Nanobody design against a copper-zinc superoxide dismutase

The binder covers a stretch of beta sheet and the nearby loops at both ends of the target chain, a surface that mixes aromatic, aliphatic, polar and acidic side chains. The target is a copper-zinc superoxide dismutase from Eubacteriales, possibly one domain of the full protein.

Target sequence: MFKVIQEIPSAHATIKGSEAYESIQGNVYLYEVYGGTVLMGEIYGIPPELERESGGFYGFHIHEGGSCTGSSQDEFADAKSHYNPEGVPHPRHAGDLPPLMSHNGIAWMEVYTGRFYPEEVIGRTIIIHGMPDDFRSQPSGNSGEKIACGEIMEWEG

Starting nanobody: QVQLVESGGGLVQAGGSLRLSCAASERIFRGYAMGWFRQAPGKEREFVAAINRAGDFTDYADSVKGRFTISRDNNKNTISLQMNSLKPEDTAVYYCAAFRGFLYRLLGLGGDHWGQGTQVTVSS

Folding the sequences together gives this model.
Amino acid sequence: MFKVIQEIPSAHATIKGSEAYESIQGNVYLYEVYGGTVLMGEIYGIPPELERESGGFYGFHIHEGGSCTGSSQDEFADAKSHYNPEGVPHPRHAGDLPPLMSHNGIAWMEVYTGRFYPEEVIGRTIIIHGMPDDFRSQPSGNSGEKIACGEIMEWEG
Amino acid sequence: QVQLVESGGGLVQAGGSLRLSCAASERIFRGYAMGWFRQAPGKEREFVAAINRAGDFTDYADSVKGRFTISRDNNKNTISLQMNSLKPEDTAVYYCAAFRGFLYRLLGLGGDHWGQGTQVTVSS
């Protein structure tokens, strides 16, 4: 039996770009459904030059770590690896998602996954990568550097 | 049952200000992006302003940029539209609307919920 999609999100992440991509911003909303999660992402401010370099496709993953902090060499190092409780190779990580696709600096997507419920990923992070995920290479699909991050929190309104 | 209720409309002199409010049910307010549209007699309904679910992104029609400000009040489940430097061309019925995502407004008529509207009249 299908659980009706809730109108109110269960969780959410505010997305902010790295220092190199400060114009990138947006939100990802997570909805509990029967058997898993529907994610809806709306991302703005993707620079035209990045869009040309990436071809308009960007790796989009949930990472195990809970912080969008890091080091000078990896601004989002504290996001750690893809969320992967089953210990399986990419692209079967629970946190592996279809790519974002942009046009004129805007990306919007909505996707169902049965790999987790929203509660499982509260306290983890969402990472956007600067290149397309090839869905073959380990560990991250050769998707390039992390260009934006958001911490996943319970939705309060 | 009415789930969006506009208020604050009225008659105002050109150059004046007016503040519109839209009260929403908790379900609508917590679950949707929201915005304002307007319709003058004999014209198509046009986009005015929008604010996303999180309240951290706003968008405005070019004709109102710099004069109008949309905001959310999570404590009252309301959005507001502060309208400054009003012009006779701003005369219209103003509608509060809720929509699932910000891109649906680009289709013009995709609002999931609409209020009944409030009249704003700007006299010269």

All structures and outcomes here are computed predictions, and none has been measured. Numbering runs sequentially along each chain and follows no antibody scheme. Each trial changes the nanobody's parent sequence, meaning the best design up to that point.

1. Problem: How do G31Y in CDR1 and R100S and F102L in CDR3 fare? Solution: The variant comes out behind in the prediction, with no reliable pose. In the parent, Gly31 grazes target Glu7, Ile8 and Pro9, Arg100 forms a salt bridge with target Glu110, and Phe102 rests on target Tyr44. Crowding, the lost charge or the lost ring could each contribute.

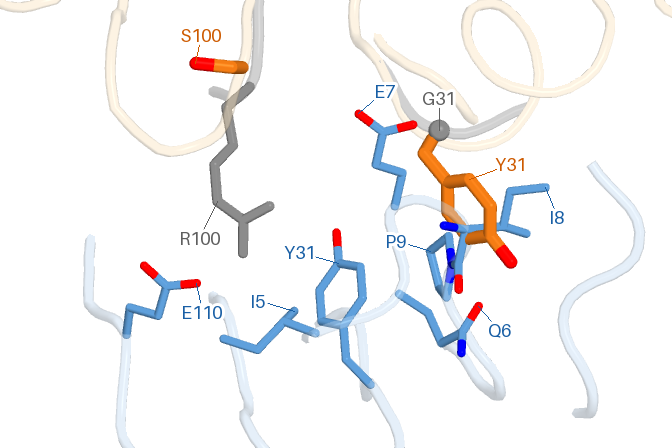
R100S and G31Y are laid onto the parent's pose near target Glu7, Ile8, Pro9 and Glu110, with old side chains gray, new ones orange and target residues blue. In every panel, a dashed line is a polar contact in that particular model; some don't hold up in repeat predictions, and the text doesn't count them.

2. Problem: What follows from R27N in CDR1 with F102Q in CDR3? Solution: This pair falls behind, and its placement is uncertain. The parent's Arg27 packs against target Glu7 and pairs with its charge, which neutral asparagine cannot do. Glutamine is probably also a poorer partner than phenylalanine for target Tyr44.

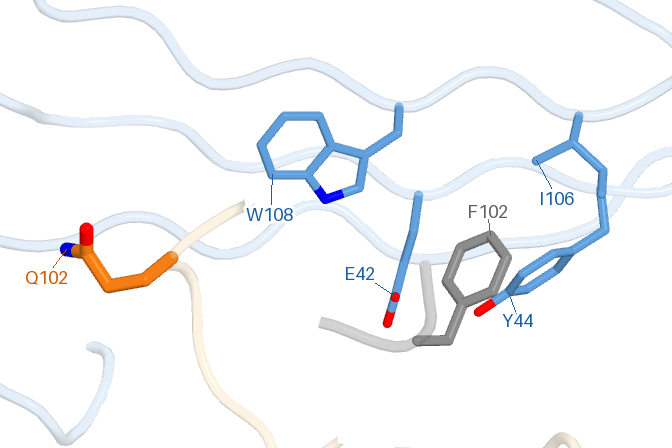
F102Q is overlaid on the parent's pose beside target Glu42, Tyr44, Ile106 and Trp108.

3. Problem: What happens with Y32H, R53M and G101S, one in each CDR? Solution: The prediction puts them ahead, and all three enter the parent sequence. Met53 gives up arginine's hydrogen bond to target Tyr31 but keeps packing on Tyr29 and Trp155 and adds Pro9, a patch suited to a nonpolar chain. Where glycine only brushed target Glu42, Ser101 hydrogen-bonds to it and to Trp108 and packs on Met40. His32 still touches target Glu7 but loses tyrosine's hydrogen bond, so the gain plausibly comes from the other two.

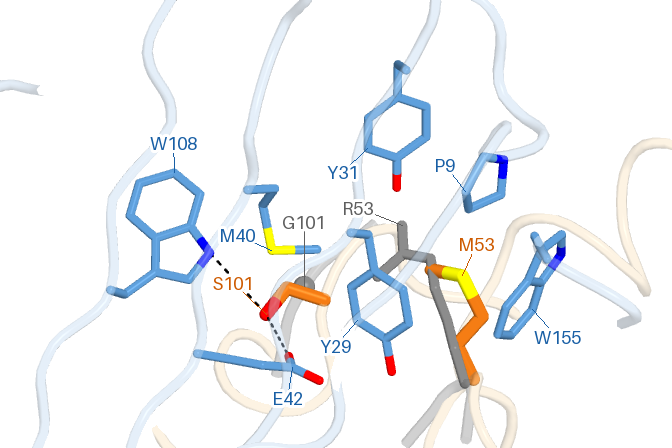
R53M and G101S are shown with target Pro9, Tyr29, Met40, Glu42, Trp108 and Trp155.

4. Problem: How do R30Q and H32N in CDR1 perform with L103R in CDR3? Solution: They come out far behind, without a dependable pose. In the parent, Arg30 packs on target Ile8 and makes a backbone hydrogen bond to Trp155, while His32 contacts target Glu7. Leu103 lies against target Glu42, Tyr44, Ile106 and Trp108, a mostly nonpolar site that may accept a charge poorly.

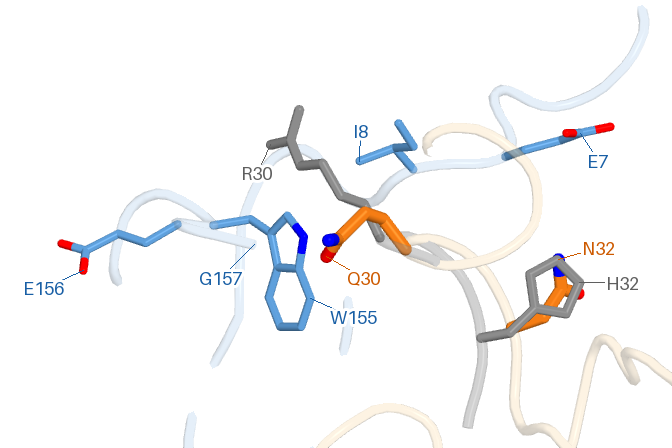
R30Q and H32N appear near target Glu7, Ile8 and Trp155.

5. Problem: Where do R27K and R30P in CDR1, plus D56P in CDR2, leave the design? Solution: It lands far behind in the prediction, and no convincing pose emerges. Lysine keeps the charge that Arg27 offers target Glu7. The prolines, however, restrict the backbone and replace Arg30, which meets target Ile8 and Trp155, and Asp56, which hydrogen-bonds to target Asn27. Distorted loops are one possible cause.

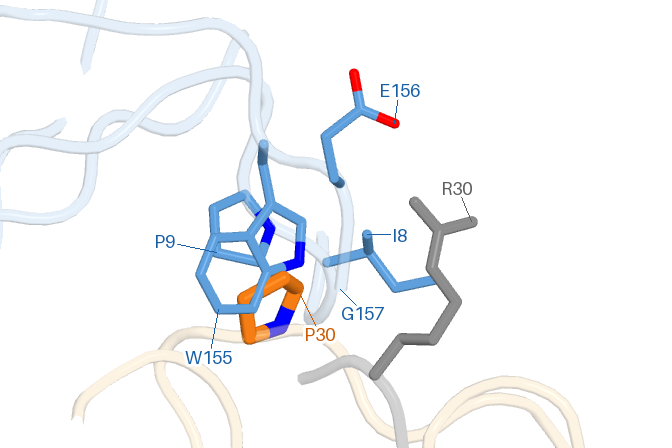
R30P is placed on the parent's pose near target Ile8, Pro9 and Trp155.

6. Problem: What is the effect of D56S in CDR2 with R100S and S101D in CDR3? Solution: The variant trails far behind and has no trustworthy pose. It replaces Asp56, bonded to target Asn27, and Arg100, which packs on target Ile5 and pairs with Glu110. It also puts an acid where Ser101 bonds to target Glu42 and Trp108. A more negative CDR3 may be repelled by these glutamates.

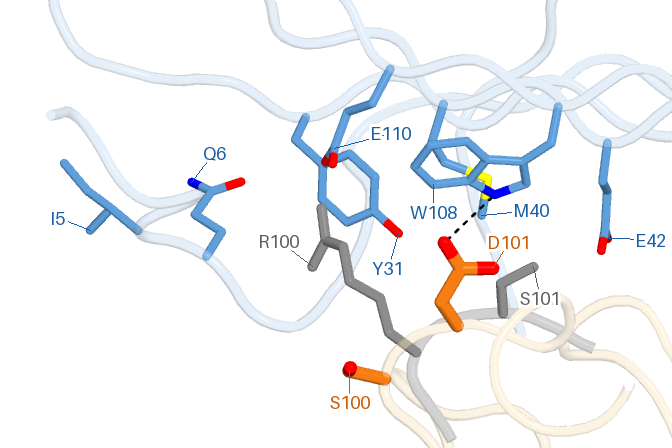
S101D and R100S are drawn with target Ile5, Glu42, Trp108 and Glu110.

7. Problem: How does H32Y in CDR1 fare with A54P and F57Y in CDR2? Solution: This set comes out ahead and is carried forward. Tyr32 restores the hydrogen bond to target Glu7. Pro54 trades alanine's backbone hydrogen bond to target Tyr29 for packing on that residue, keeps Trp155, and may stiffen the loop. Tyr57 rests on target Tyr44, whereas phenylalanine lay on Gln25. The binder's Phe102 loses its Tyr44 contact, and no single change can claim the net gain.

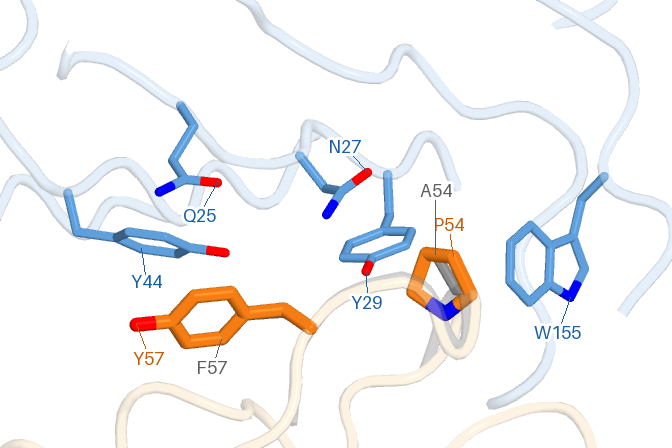
A54P and F57Y are shown against target Gln25, Tyr29, Tyr44 and Trp155.

8. Problem: What do R100F and S101F do in CDR3? Solution: The two rings put the design behind. Phe100 merely skims target Glu7, and the salt bridge to Glu110 disappears. Phe101 packs on target Tyr29, Met40 and Glu42, replacing serine's hydrogen bond to Glu42 and its contact with Trp108. The binder's Leu103 gains a backbone hydrogen bond to target Glu42, but the new contacts apparently fail to repay the lost ones.

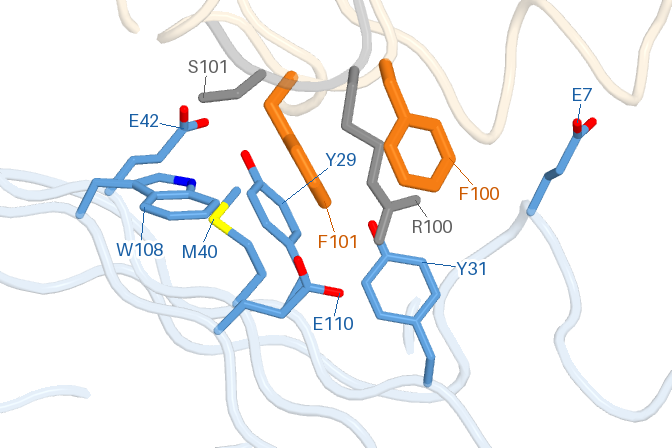
S101F and R100F appear among target Glu7, Tyr29, Met40, Glu42 and Glu110.

9. Problem: How do L106Y and L107I in CDR3 compare with the parent? Solution: They come out about level in the prediction and are not kept. Tyr106 packs on target Ile106, which leucine hardly reached, while Ile107 loses leucine's contact with target Trp108. The effects may cancel, or both may be small.

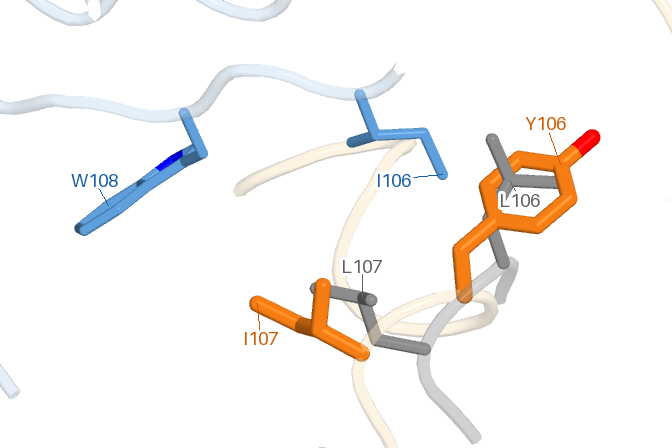
L106Y and L107I are drawn beside target Ile106 and Trp108.

10. Problem: What results from M53R in CDR2 with G110L and G111Y in CDR3? Solution: The design drops far behind. Arg53 keeps methionine's packing on target Tyr29 and Trp155 and regains the hydrogen bond to Tyr31. Neither glycine had a steady contact; Leu110 makes none either, and Tyr111 reaches target Lys3. Elsewhere the binder's Pro54 leaves target Tyr29, and its Tyr104 leaves target Trp108. These contacts hardly explain so large a fall, and the glycines may help shape CDR3.

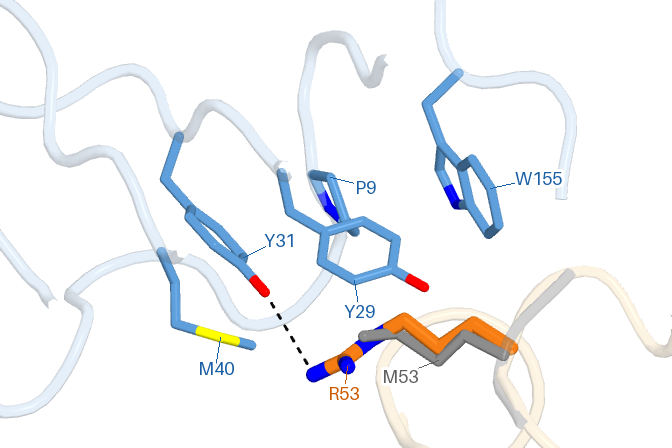
M53R is shown with target Tyr29, Tyr31 and Trp155.

11. Problem: How does N52S in CDR2 fare with Y104F and L109E in CDR3? Solution: The prediction is roughly a tie, so the parent sequence stays. Ser52, like asparagine, only grazes target Asn27. Binder positions 104, 109 and 101 all stop packing on target Trp108. Meanwhile the binder's Asp56 gains hydrogen bonds to target Thr14 and Asn27, and its Tyr57 packs on Thr14, which may offset those losses.

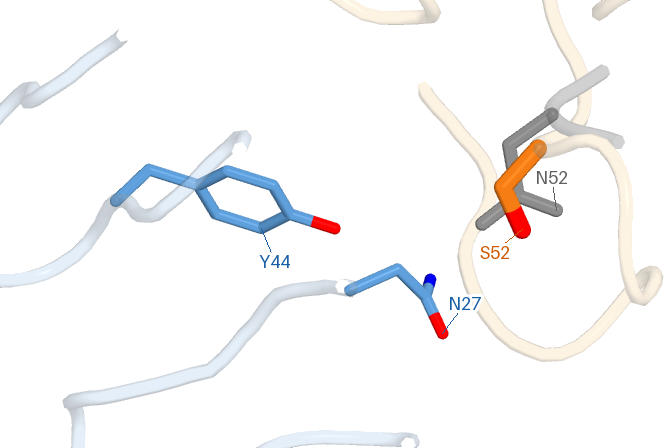
N52S appears next to target Asn27 and Tyr44.

12. Problem: What happens when G31I in CDR1 joins L107I and L109F in CDR3? Solution: Far behind is the result, with no settled pose. Both parent leucines pack on target Trp108, yet Ile107 was tolerated in trial 9 and a different replacement at 109 in trial 11. Suspicion therefore leans toward the branched side chain replacing Gly31, close to target Glu7, Ile8 and Pro9.

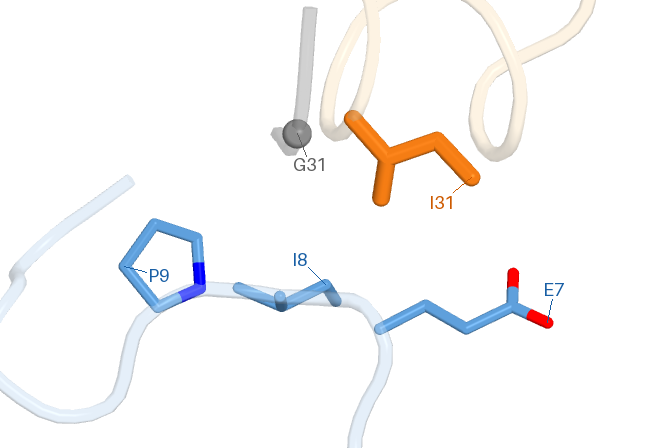
G31I is drawn beside target Glu7, Ile8 and Pro9.

13. Problem: And what of G31L in CDR1 with L106N and L107R in CDR3? Solution: This variant also comes out far behind and cannot be placed confidently. Bulk again replaces the binder's Gly31. Polar side chains also replace Leu106, at the edge of target Ile106, and Leu107, on target Trp108, so crowding and lost nonpolar contact are both plausible.

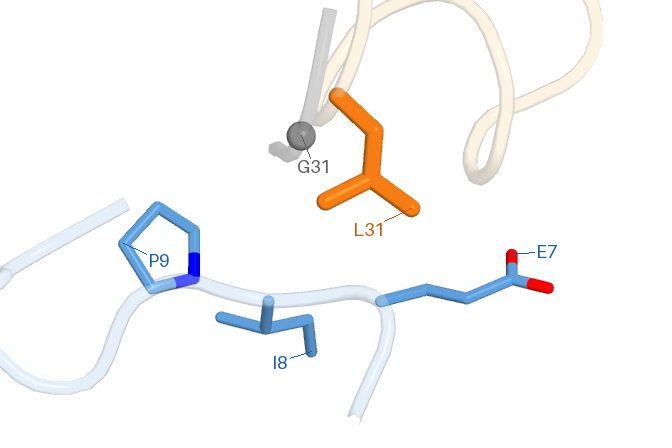
G31L is shown near target Glu7, Ile8 and Pro9.

14. Problem: How do P54S in CDR2 and Y104D in CDR3 perform? Solution: The prediction places them far behind. Ser54 hydrogen-bonds to target Asn27 and Tyr29 but gives up proline's packing on Tyr29 and Trp155. Asp104 loses tyrosine's contact with target Trp108, as does the binder's Ser101. Although the binder's Asp56 and Phe102 pick up target Asn27 and Tyr44 respectively, the gains seem a poor exchange for covering aromatic surface.

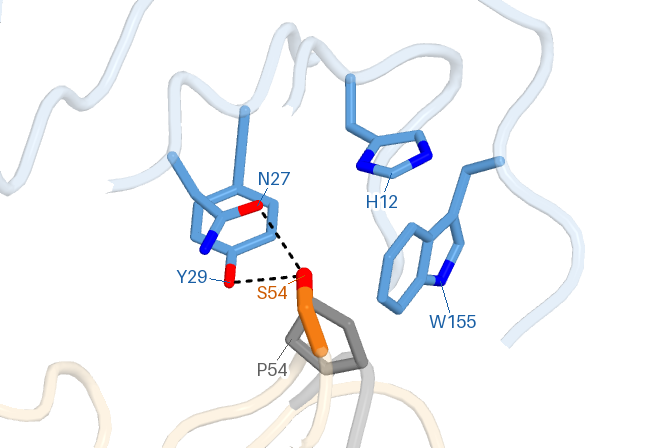
P54S is drawn with target Asn27, Tyr29 and Trp155.

15. Problem: What comes of P54L in CDR2 with F102L and L103Y in CDR3? Solution: The variant finishes behind. Leu54 adds target His12 and Asn27 to proline's contacts, Leu102 keeps the backbone hydrogen bond to target Glu42, and the binder's Asp56 gains a bond to target Asn27. Tyr103 retains target Ile106 and Trp108 but loses Glu42. The binder's Ser101 and Leu107 also leave target Trp108, and its Arg27 stops packing on target Glu7, suggesting a poorer overall fit.

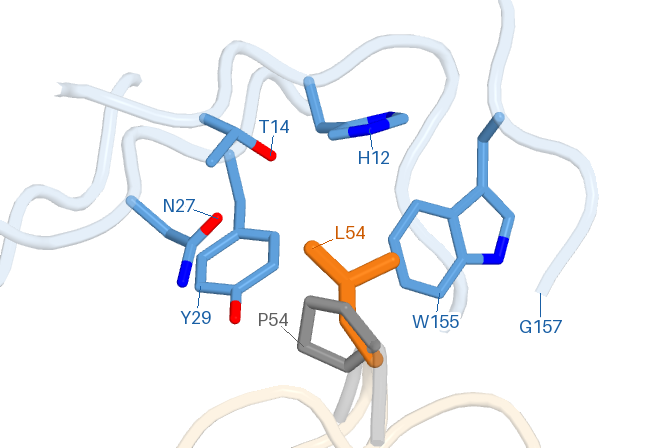
P54L appears among target His12, Asn27, Tyr29 and Trp155.

16. Problem: How do G31R, Y57V and L109M, one per CDR, fare? Solution: They fall far behind, with no credible pose. Valine removes the ring with which Tyr57 meets target Tyr44, and methionine replaces Leu109 on target Trp108. Arginine might seem to suit target Glu7, but every variant replacing the binder's Gly31 has lost its pose, hinting at limited room or a backbone shape that needs glycine.

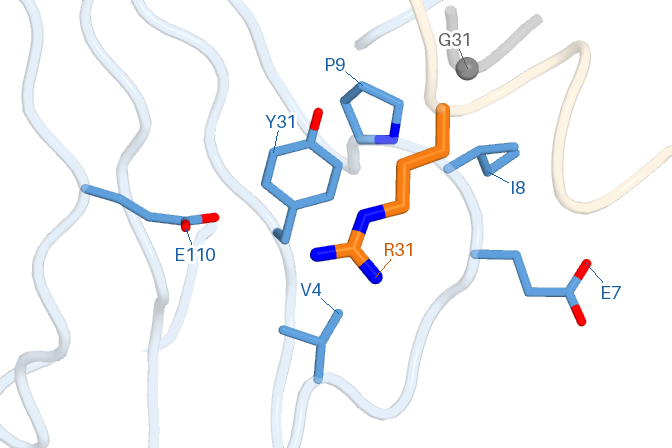
G31R is shown near target Glu7, Ile8 and Pro9.

17. Problem: What does the paired change N52D and D56N do in CDR2? Solution: It comes out ahead in the prediction and joins the parent sequence. Both original residues made only glancing contacts. Now Asp52 hydrogen-bonds to target Asn27, and Asn56 to target Thr14. The binder's Tyr57 gains packing on target Thr14 and Gly26 and a hydrogen bond to the Ile15 backbone. This network apparently outweighs the nearness of Asp52 to the like charge of target Glu42.

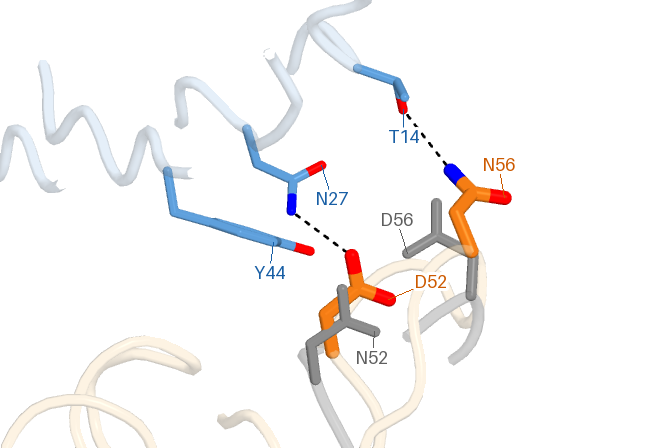
N52D and D56N are drawn with target Thr14, Asn27 and Tyr44.

18. Problem: What is the outcome of R100G, F102R and L106E in CDR3? Solution: The design ends up far behind, its pose unresolved. Glycine cannot form Arg100's salt bridge to target Glu110. Charges also replace Phe102, which packs on target Tyr44 and makes a backbone hydrogen bond to Glu42, and Leu106, which packs on target Tyr44 and Ile106. Any of these could contribute.

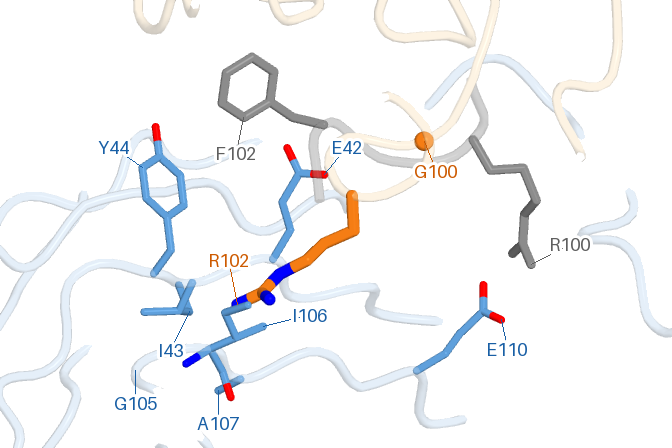
F102R and R100G are laid onto the parent's pose near target Glu42, Tyr44, Ile106 and Glu110.

The best design is that of trial 17, which comes out far ahead of the start in the prediction and has a confidently modelled interface. It carries N52D, R53M, A54P, D56N, F57Y and G101S, with position 32 back to tyrosine.

Final nanobody: QVQLVESGGGLVQAGGSLRLSCAASERIFRGYAMGWFRQAPGKEREFVAAIDMPGNYTDYADSVKGRFTISRDNNKNTISLQMNSLKPEDTAVYYCAAFRSFLYRLLGLGGDHWGQGTQVTVSS

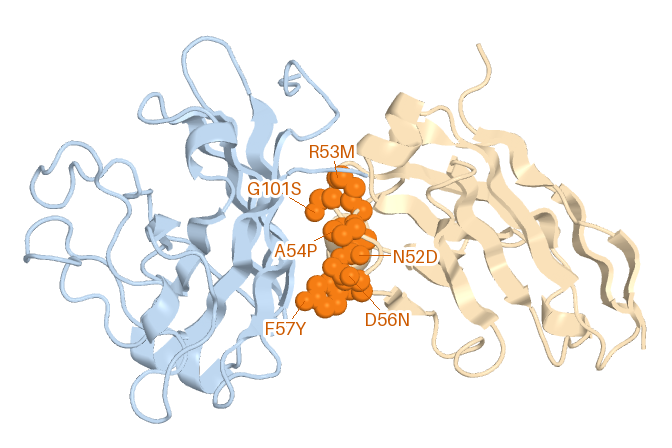
The final complex shows the target in pale blue and the binder in pale orange, with side chains that differ from the start as orange spheres.

The predictions favor a binder that matches each part of this surface, though changes were always grouped, so single-position preferences remain inferences. The target's acids suit charged or hydrogen-bonding partners: binder Arg27 and Tyr32 at Glu7, Arg100 at Glu110, and a small Ser101 at Glu42. Binder Arg30 holds target Ile8 and Trp155. The target's Pro9, Tyr29 and Trp155 patch favors nonpolar packing from Met53 and Pro54, while its Thr14, Ile15 backbone and Asn27 take hydrogen bonds from Asn56, Tyr57 and Asp52. Target Tyr44, Ile106 and Trp108 favor aromatic and aliphatic cover, centred on binder Phe102 and Leu103, with more latitude at 104, 106, 107 and 109.

The predictions argue against enlarging the binder's Gly31 or its Gly110 and Gly111 pair, removing Arg100, putting an acid at 101, or placing polar or charged side chains at 102 and 103.